The target was a bacterial addiction module toxin of the HicA family.

Target sequence: MSKVRPLPYREVIKKLRKLGFILRRTTGGSHEIWWNENTKKTCVVPHHREVATGTLKNIIRQTGVNEEKFLSV

The site spanned several strands, their adjoining loops and one face of a helix. The starting design was a 76-residue minibinder that met this surface with its first and third helices.

Starting sequence: QQLNFSPNPRKNEARADELASMALLNVGNPRRFRRYYRLGRGYLEEALAQGLRSEVLEEIAEILERAERFARELQQ

Backbone model:
């Protein structure tokens, strides 16, 4: 049913930018905080070369768009 | 991971920040979410109890609140 699969970090942030997210800050660890001023939504992205499927599904939830929309952008 | 408070509130803030991020990233896994959420809350509350006030602490609190809402929605 779900077509979500692991994606490279650069692909994830490219899609986030197309959805209107900008990098707000990094944590002291290995995560980035992304922010969409228009929707007031926050996304947390791990700073890894590849984003695993489970993590990516959670990121997509955080965007507020469905999986088909996220993957198509 | 167990709570291991630092006497330096900035270190507790940094730990809360990381754990809140992990909670939001794991809302689909109830056991992981509950662990990260509880630990993140613990470090946040300790940093506040130590007197630290910051924009980052406010954002950590917002992240934890949002993660809890997502976790509840997924369990319906």
């Amino acid at each position: 049913m779900s077509k979500v699969r692991p994606l490279p970090y650069r692909e994830v942030i490219k899609k986030l930018r197309k959805l209107g997210f900008i990098l707000r800050r990094t944590t002291g660890g290995s995560h980035e905080i992304w922010w969409n001023e228009n929707t007031k939504k926050t996304c947390v992205v791990p700073h890894h070369r590849e984003v695993a499927t489970g993590t990516l599904k959670n990121i997509i939830r955080q965007t507020g768009v469905n999986e088909e929309k996220f993957l198509s952008v | 991971q167990q709570l291991n408070f630092s006497p330096n509130p900035r270190k507790n803030e940094a730990r809360a920040d990381e754990l809140a991020s992990m909670a939001l990233l794991n809302v689909g896994n109830p056991r992981r979410f509950r662990r990260y959420y509880r630990l993140g809350r613990g470090y946040l509350e300790e940093a506040l109890a130590q007197g630290l006030r910051s924009e980052v602490l406010e954002e950590i609190a917002e992240i934890l609140e949002r993660a809890e809402r997502f976790a509840r929605e997924l369990q319906q």

On the target, the strands presented the basic residues R24, R25 and K41 along with H31 and the hydrophobic V44. A loop ran from T27 to S30, and the helix contributed N58, R61 and Q62. All structures and outcomes described here were computed, and none was tested experimentally.

The first trial made S21W in the binder's first helix, where the serine rested against target H31 and V44. The predicted effect was strongly negative, and the starting design remained the running best. The variant could not be placed reliably on the target, probably because an indole ring needed far more room than this closely packed position offered.

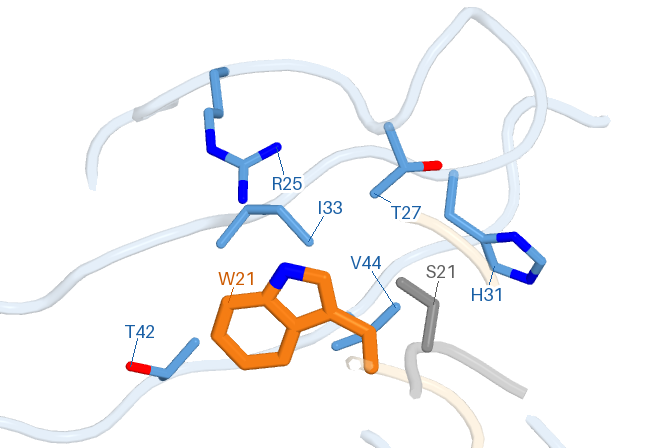
Binder mutation S21W near target H31, I33 and V44, with the old side chain in gray, the new one in orange and target residues in blue. The close-ups each come from a single predicted structure, whose polar contacts are dashed; only those that persist from model to model count as bonds in the text.

Next came M22S, which replaced a binder methionine lying against target H31. This was expected to help, and it became the running best. The new serine only grazed H31, whose hydrogen bond switched from binder E18 to binder S21. Removing the long side chain may have let the helix settle more comfortably around the histidine.

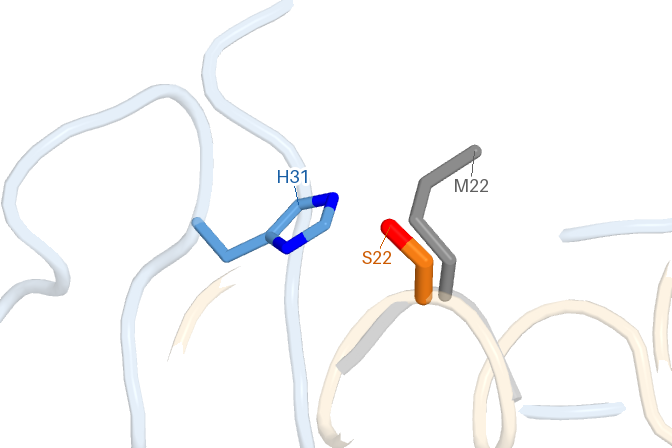
Binder mutation M22S beside target H31.

With M22S in place, the third trial made L25R. The binder's leucine had packed against target H31, V44 and P46, while its backbone hydrogen-bonded to N58. The variant was expected to be a much weaker binder and was set aside. The arginine kept the backbone bond and both touched and hydrogen-bonded to H31, but it lost V44 and P46, and binder S21 lost its bond to H31. A long, charged side chain probably suited this partly hydrophobic patch poorly.

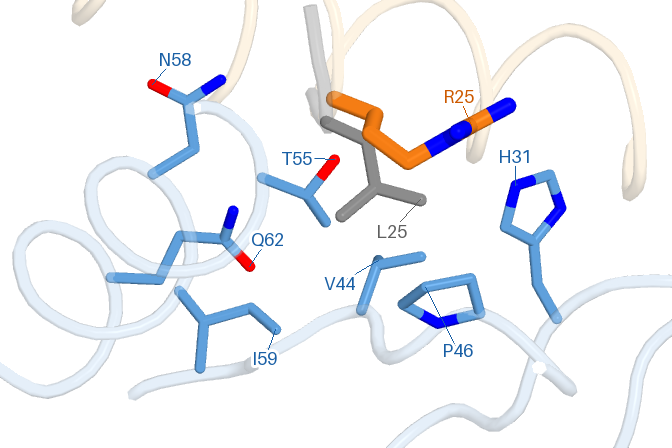
Binder mutation L25R among target H31, V44, P46 and N58.

The fourth trial paired S21N with G28T. Binder S21 had hydrogen-bonded to target H31 and touched V44, while the binder's loop residue G28 lay at the fringe of target N58. Together the mutations were expected to hurt badly, and neither was kept. The asparagine still contacted H31 and V44 but made no hydrogen bond, the threonine merely brushed target N58 and R61, and binder L25 slipped off H31. Crowding at position 21 would agree with the tryptophan result, although the two mutations were not separated.

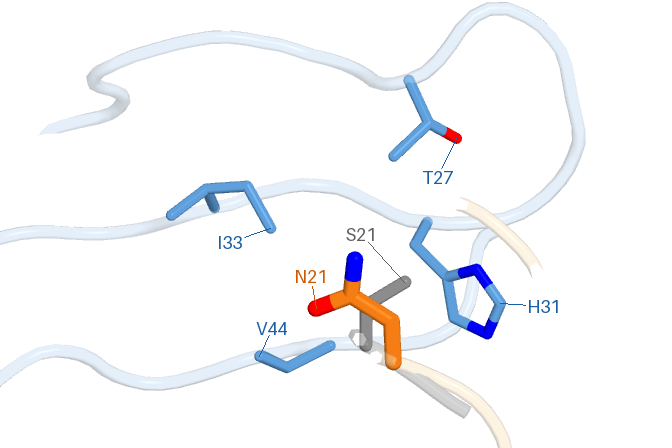
Binder mutation S21N with target T27, H31, I33 and V44.

A49S altered an alanine in the binder's second helix that had no lasting contact with the target. The predicted effect was neutral, so the running best stood. The serine did not engage the target either, and a small substitution away from the interface presumably mattered little.

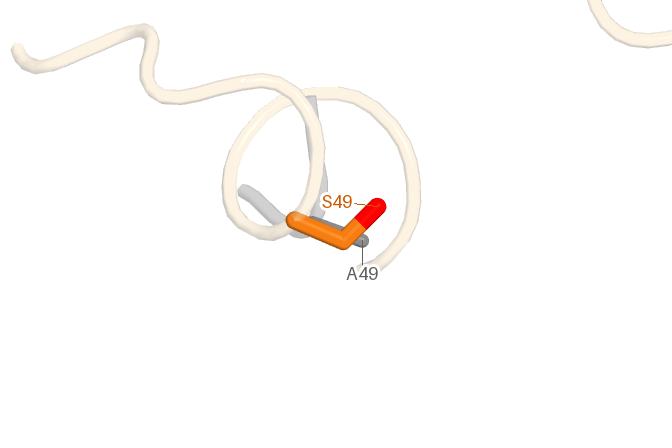
Binder mutation A49S, with no target residue near enough to be drawn.

The sixth trial combined L24H and E59Q. Binder L24 had leaned on target V44 and Q62, and E59, in the third helix, had formed salt bridges with target R24 and R25. This variant was expected to be a weaker binder and was dropped. The histidine kept the leucine's partners and added hydrogen bonds to Q62. The glutamine still touched R24 and hydrogen-bonded to R25, but the salt bridges were gone, as was binder F70's contact with target R61. Losing the charge beside the arginines plausibly outweighed the new bonds, though the histidine may also have carried a cost.

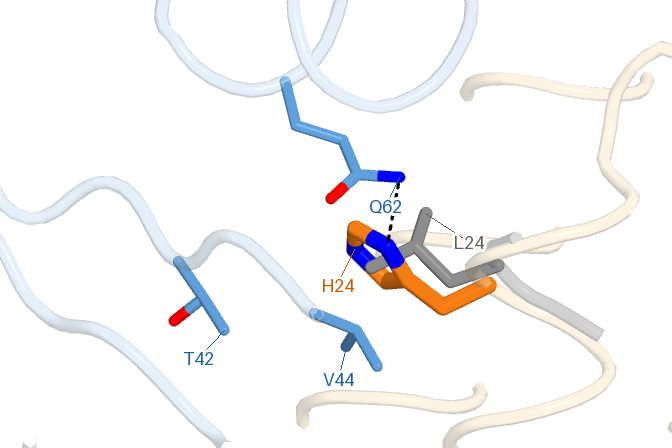
Binder mutation L24H next to target T42, V44 and Q62.

L25K put a lysine in place of the binder leucine that covered target H31, V44 and P46. The predicted effect was large and negative, and the leucine stayed. No dependable arrangement of the complex emerged. As with arginine, the likely difficulty was a positive charge on a long side chain, held against a patch that could not compensate for the water it lost.

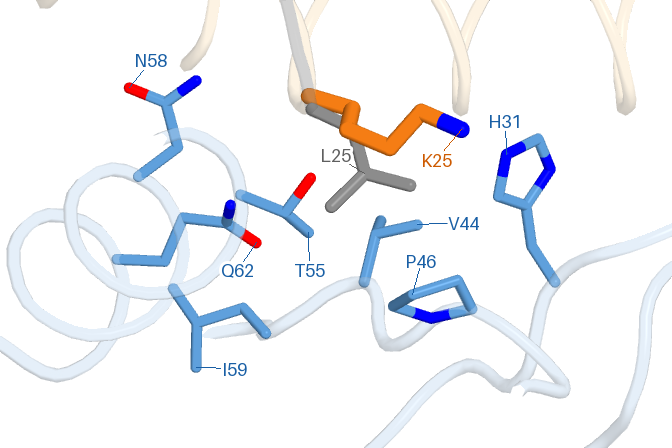
Binder mutation L25K facing target H31, V44, P46 and N58.

In the eighth trial, E18R came with N26E. Binder E18 had hydrogen-bonded to T27 and S30 in the target's loop and lain against G29, whereas binder N26 scarcely reached target N58. The pair was expected to hurt and was not carried forward. The arginine made only glancing contact with target G28, G29 and H31, and the new glutamate remained marginal to N58. The loss of a carboxylate that accepted hydrogen bonds from the loop seemed the likelier cause, but neither mutation was tried alone.

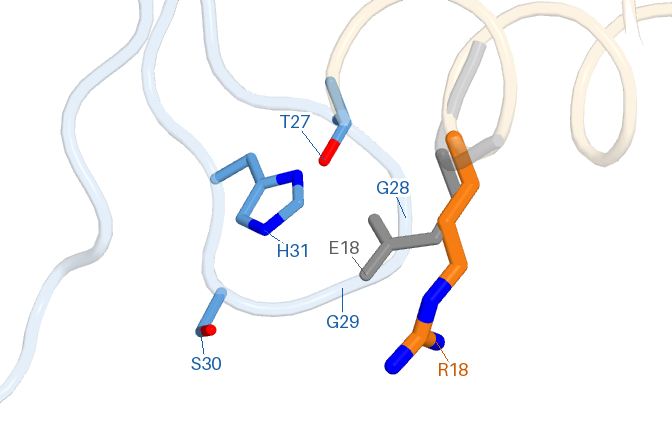
Binder mutation E18R along target residues T27 to H31.

L25S shortened the binder side chain that had reached target H31, V44 and P46. A much weaker binder was predicted, leaving the running best unchanged. Only the backbone hydrogen bond to target N58 survived at this position, and binder S21 lost its bond to H31. Serine was probably too small either to cover the patch or to reach polar partners around it.

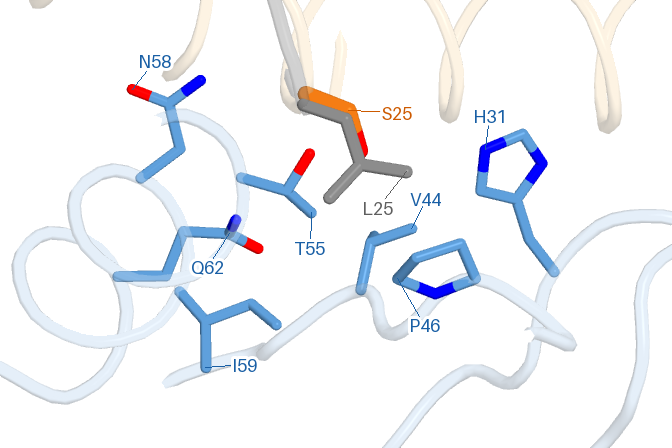
Binder mutation L25S with target H31, V44, P46 and N58.

The tenth trial introduced I63R and Q75R in the binder's third helix. I63 had touched target I33, while Q75 had no consistent partner. The combination was expected to make little difference and was not adopted. Binder R63 lay against target T42 but close to the like charge of target R25, and R75 stayed clear of the target. Binder L24 lost target V44, and L25 lost H31. These apparently unfavorable changes did not explain why the variant held level.

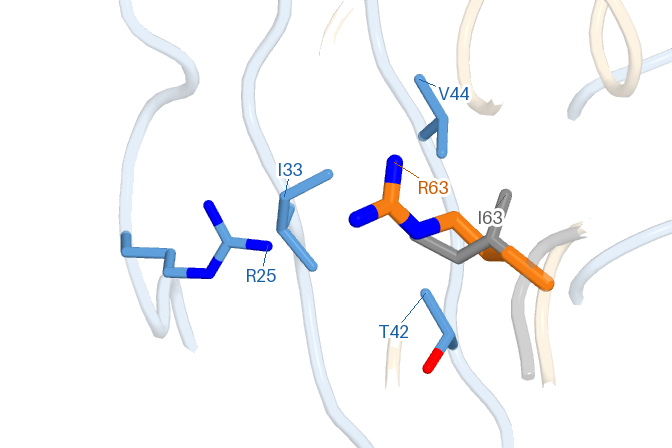
Binder mutation I63R near target R25, I33, T42 and V44.

I60V trimmed a binder isoleucine that only skimmed target R25. The predicted effect was negative, so isoleucine was retained. The valine had no persistent target contact, but so small a change at the interface hardly accounted for the result. The isoleucine may have supported the binder's own helix packing.

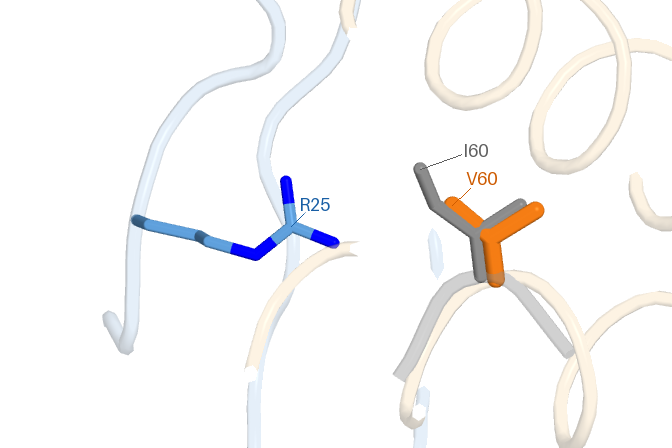
Binder mutation I60V beside target R25.

The twelfth trial, L25V, placed a smaller hydrophobic residue where the binder's leucine met target H31, V44 and P46. It was expected to hurt, though less than the earlier substitutions there, and was not kept. Valine held on to V44, P46 and the backbone bond to N58 but fell short of H31. Binder S21 also lost its bond to H31 and its contact with V44. Partial coverage of the patch probably explained the intermediate result.

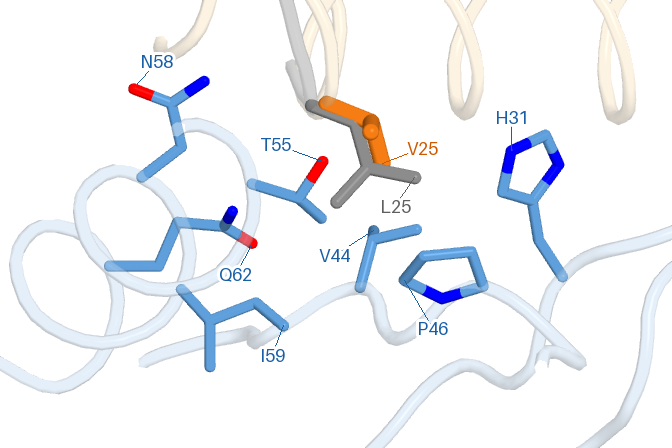
Binder mutation L25V among target H31, V44, P46 and N58.

D17N removed the charge from a binder aspartate that formed a salt bridge with target R25 and touched T27. The variant was expected to be a far weaker binder and was discarded. Asparagine still touched T27 and hydrogen-bonded to R25, while binder L24 lost target V44 and the bond to H31 passed from binder S21 to E18. Because the two side chains are so similar in shape, the result pointed to the charge as the important feature.

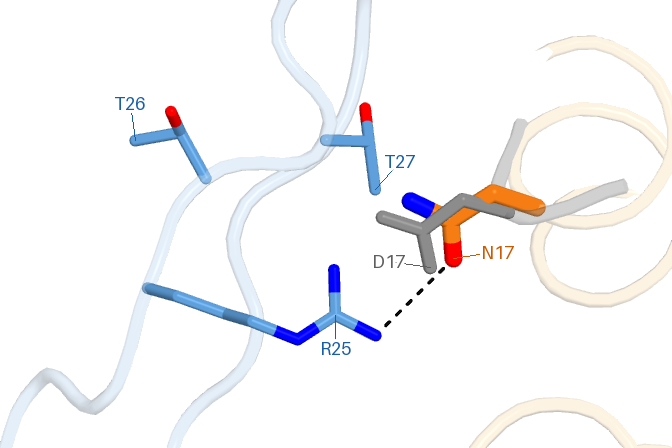
Binder mutation D17N with target R25, T26 and T27.

The fourteenth trial made G28D in the binder's loop, where the glycine had been in only faint contact with target N58. The predicted effect was positive, and G28D joined M22S in the running best. The aspartate also did little more than brush N58, so direct contacts gave no clear reason. A negative charge near a basic target, or a less flexible loop, might have contributed.

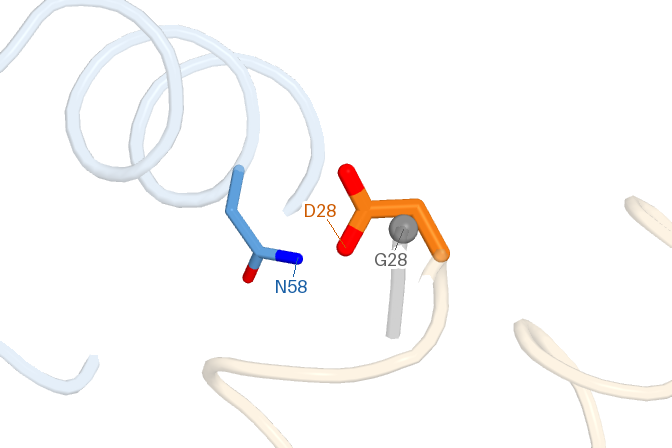
Binder mutation G28D next to target N58.

On this new background, L25N replaced the binder leucine packed against target H31, V44 and P46. It was expected neither to help nor to hurt, and the running best kept leucine. Asparagine gave up the packing but preserved the backbone bond to N58 and added hydrogen bonds to target Q62 and the backbone of V44. A neutral side chain of about leucine's size could apparently repay the lost packing with polar contacts that serine had not made.

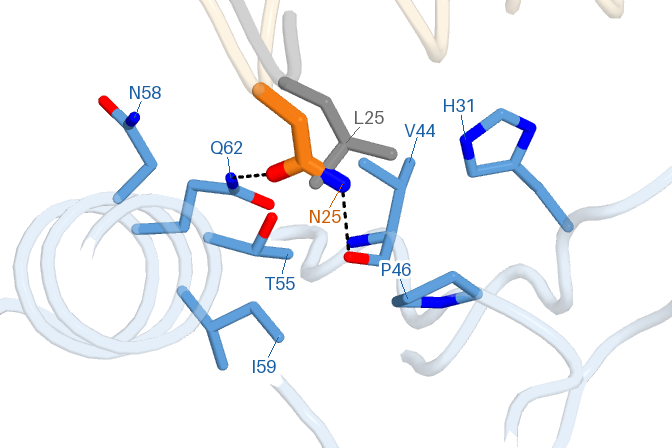
Binder mutation L25N near target V44, P46, N58 and Q62.

The sixteenth trial changed two binder glutamates through E18Q and E59G. E18 had hydrogen-bonded to target T27 and S30, and E59 had paired with target R24 and R25. The mutations were expected to hurt, and both glutamates stayed. Glutamine kept only the bond to T27, while glycine lost the salt bridges and hardly reached R25. Either loss could have been responsible, as could glycine's tendency to destabilize a helix.

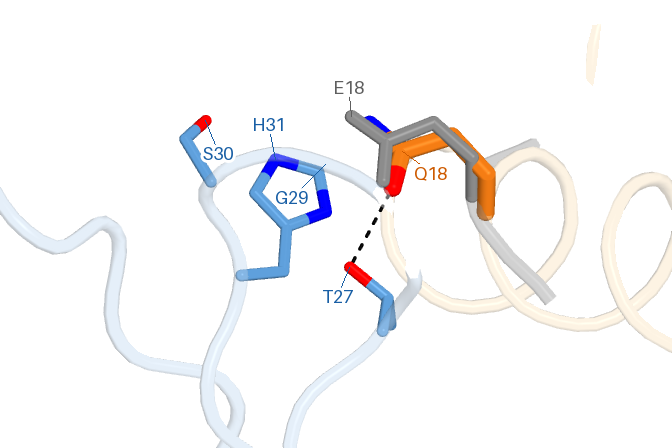
Binder mutation E18Q beside target T27, G29, S30 and H31.

L24A was then tried with E65A. Binder L24 had contacted target V44 and Q62, whereas E65 had no regular contact with the target. This variant was expected to be a stronger binder and became the running best. A24 kept V44 but let go of Q62, and A65 remained off the interface. Binder I63 gained target V44, and E18 gained hydrogen bonds to H31 and the backbone of G29. In exchange, binder S21 lost V44 and its bond to H31, and L25 lost H31. The smaller residue at 24 may have let the helices reseat, and alanine favors helix formation, but neither mutation could be credited alone.

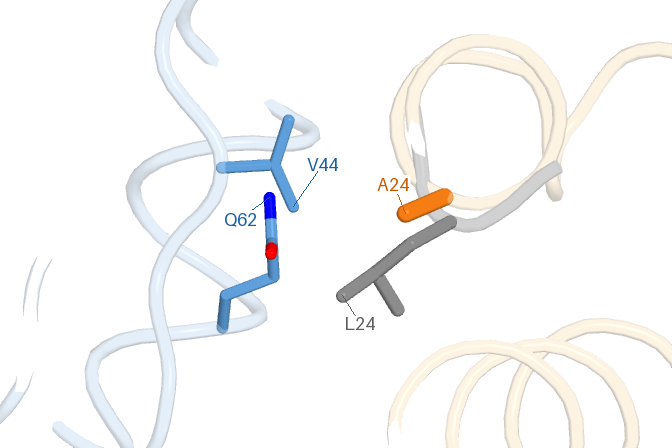
Binder mutation L24A with target V44 and Q62.

The best design overall carried M22S, L24A, G28D and E65A. It was expected to be a much stronger binder than the start, and its interface was modelled with confidence.

Final sequence: QQLNFSPNPRKNEARADELASSAALNVDNPRRFRRYYRLGRGYLEEALAQGLRSEVLEEIAEILARAERFARELQQ

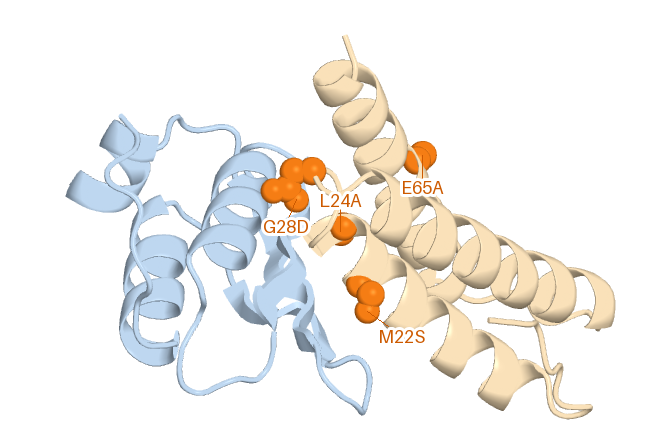
The whole final complex, with the target in pale blue, the binder in pale orange and the side chains that differ from the start as orange spheres.

Taken together, the predictions favored acidic binder residues facing the target's basic strand and its adjoining loop. The clearest case was D17 opposite target R25, where even the matching amide was very costly. Binder E59 against target R24 and R25, and E18 against the loop from T27 to S30, also appeared worth keeping, although that evidence came from paired mutations. Aspartate was preferred to glycine at binder position 28, and it hydrogen-bonded to target N58 in the final model.

Around target H31 and V44, the predictions favored small residues on the first helix: serine at 21 and 22, and alanine at 24 when accompanied by E65A. Binder position 25 did best with a medium-sized, uncharged side chain, either leucine for packing or asparagine for hydrogen bonding. The third helix completed the interface with V56 on target R25, I63 on T42 and V44, R66 bonded to the backbone of T42 and Q62, and F70 on R61 and Q62, though of these only I63 was varied. The changes predicted to be worth avoiding were bulk at binder position 21, a positive charge or an undersized residue at 25, shortening I60, and removing the acids that faced the target.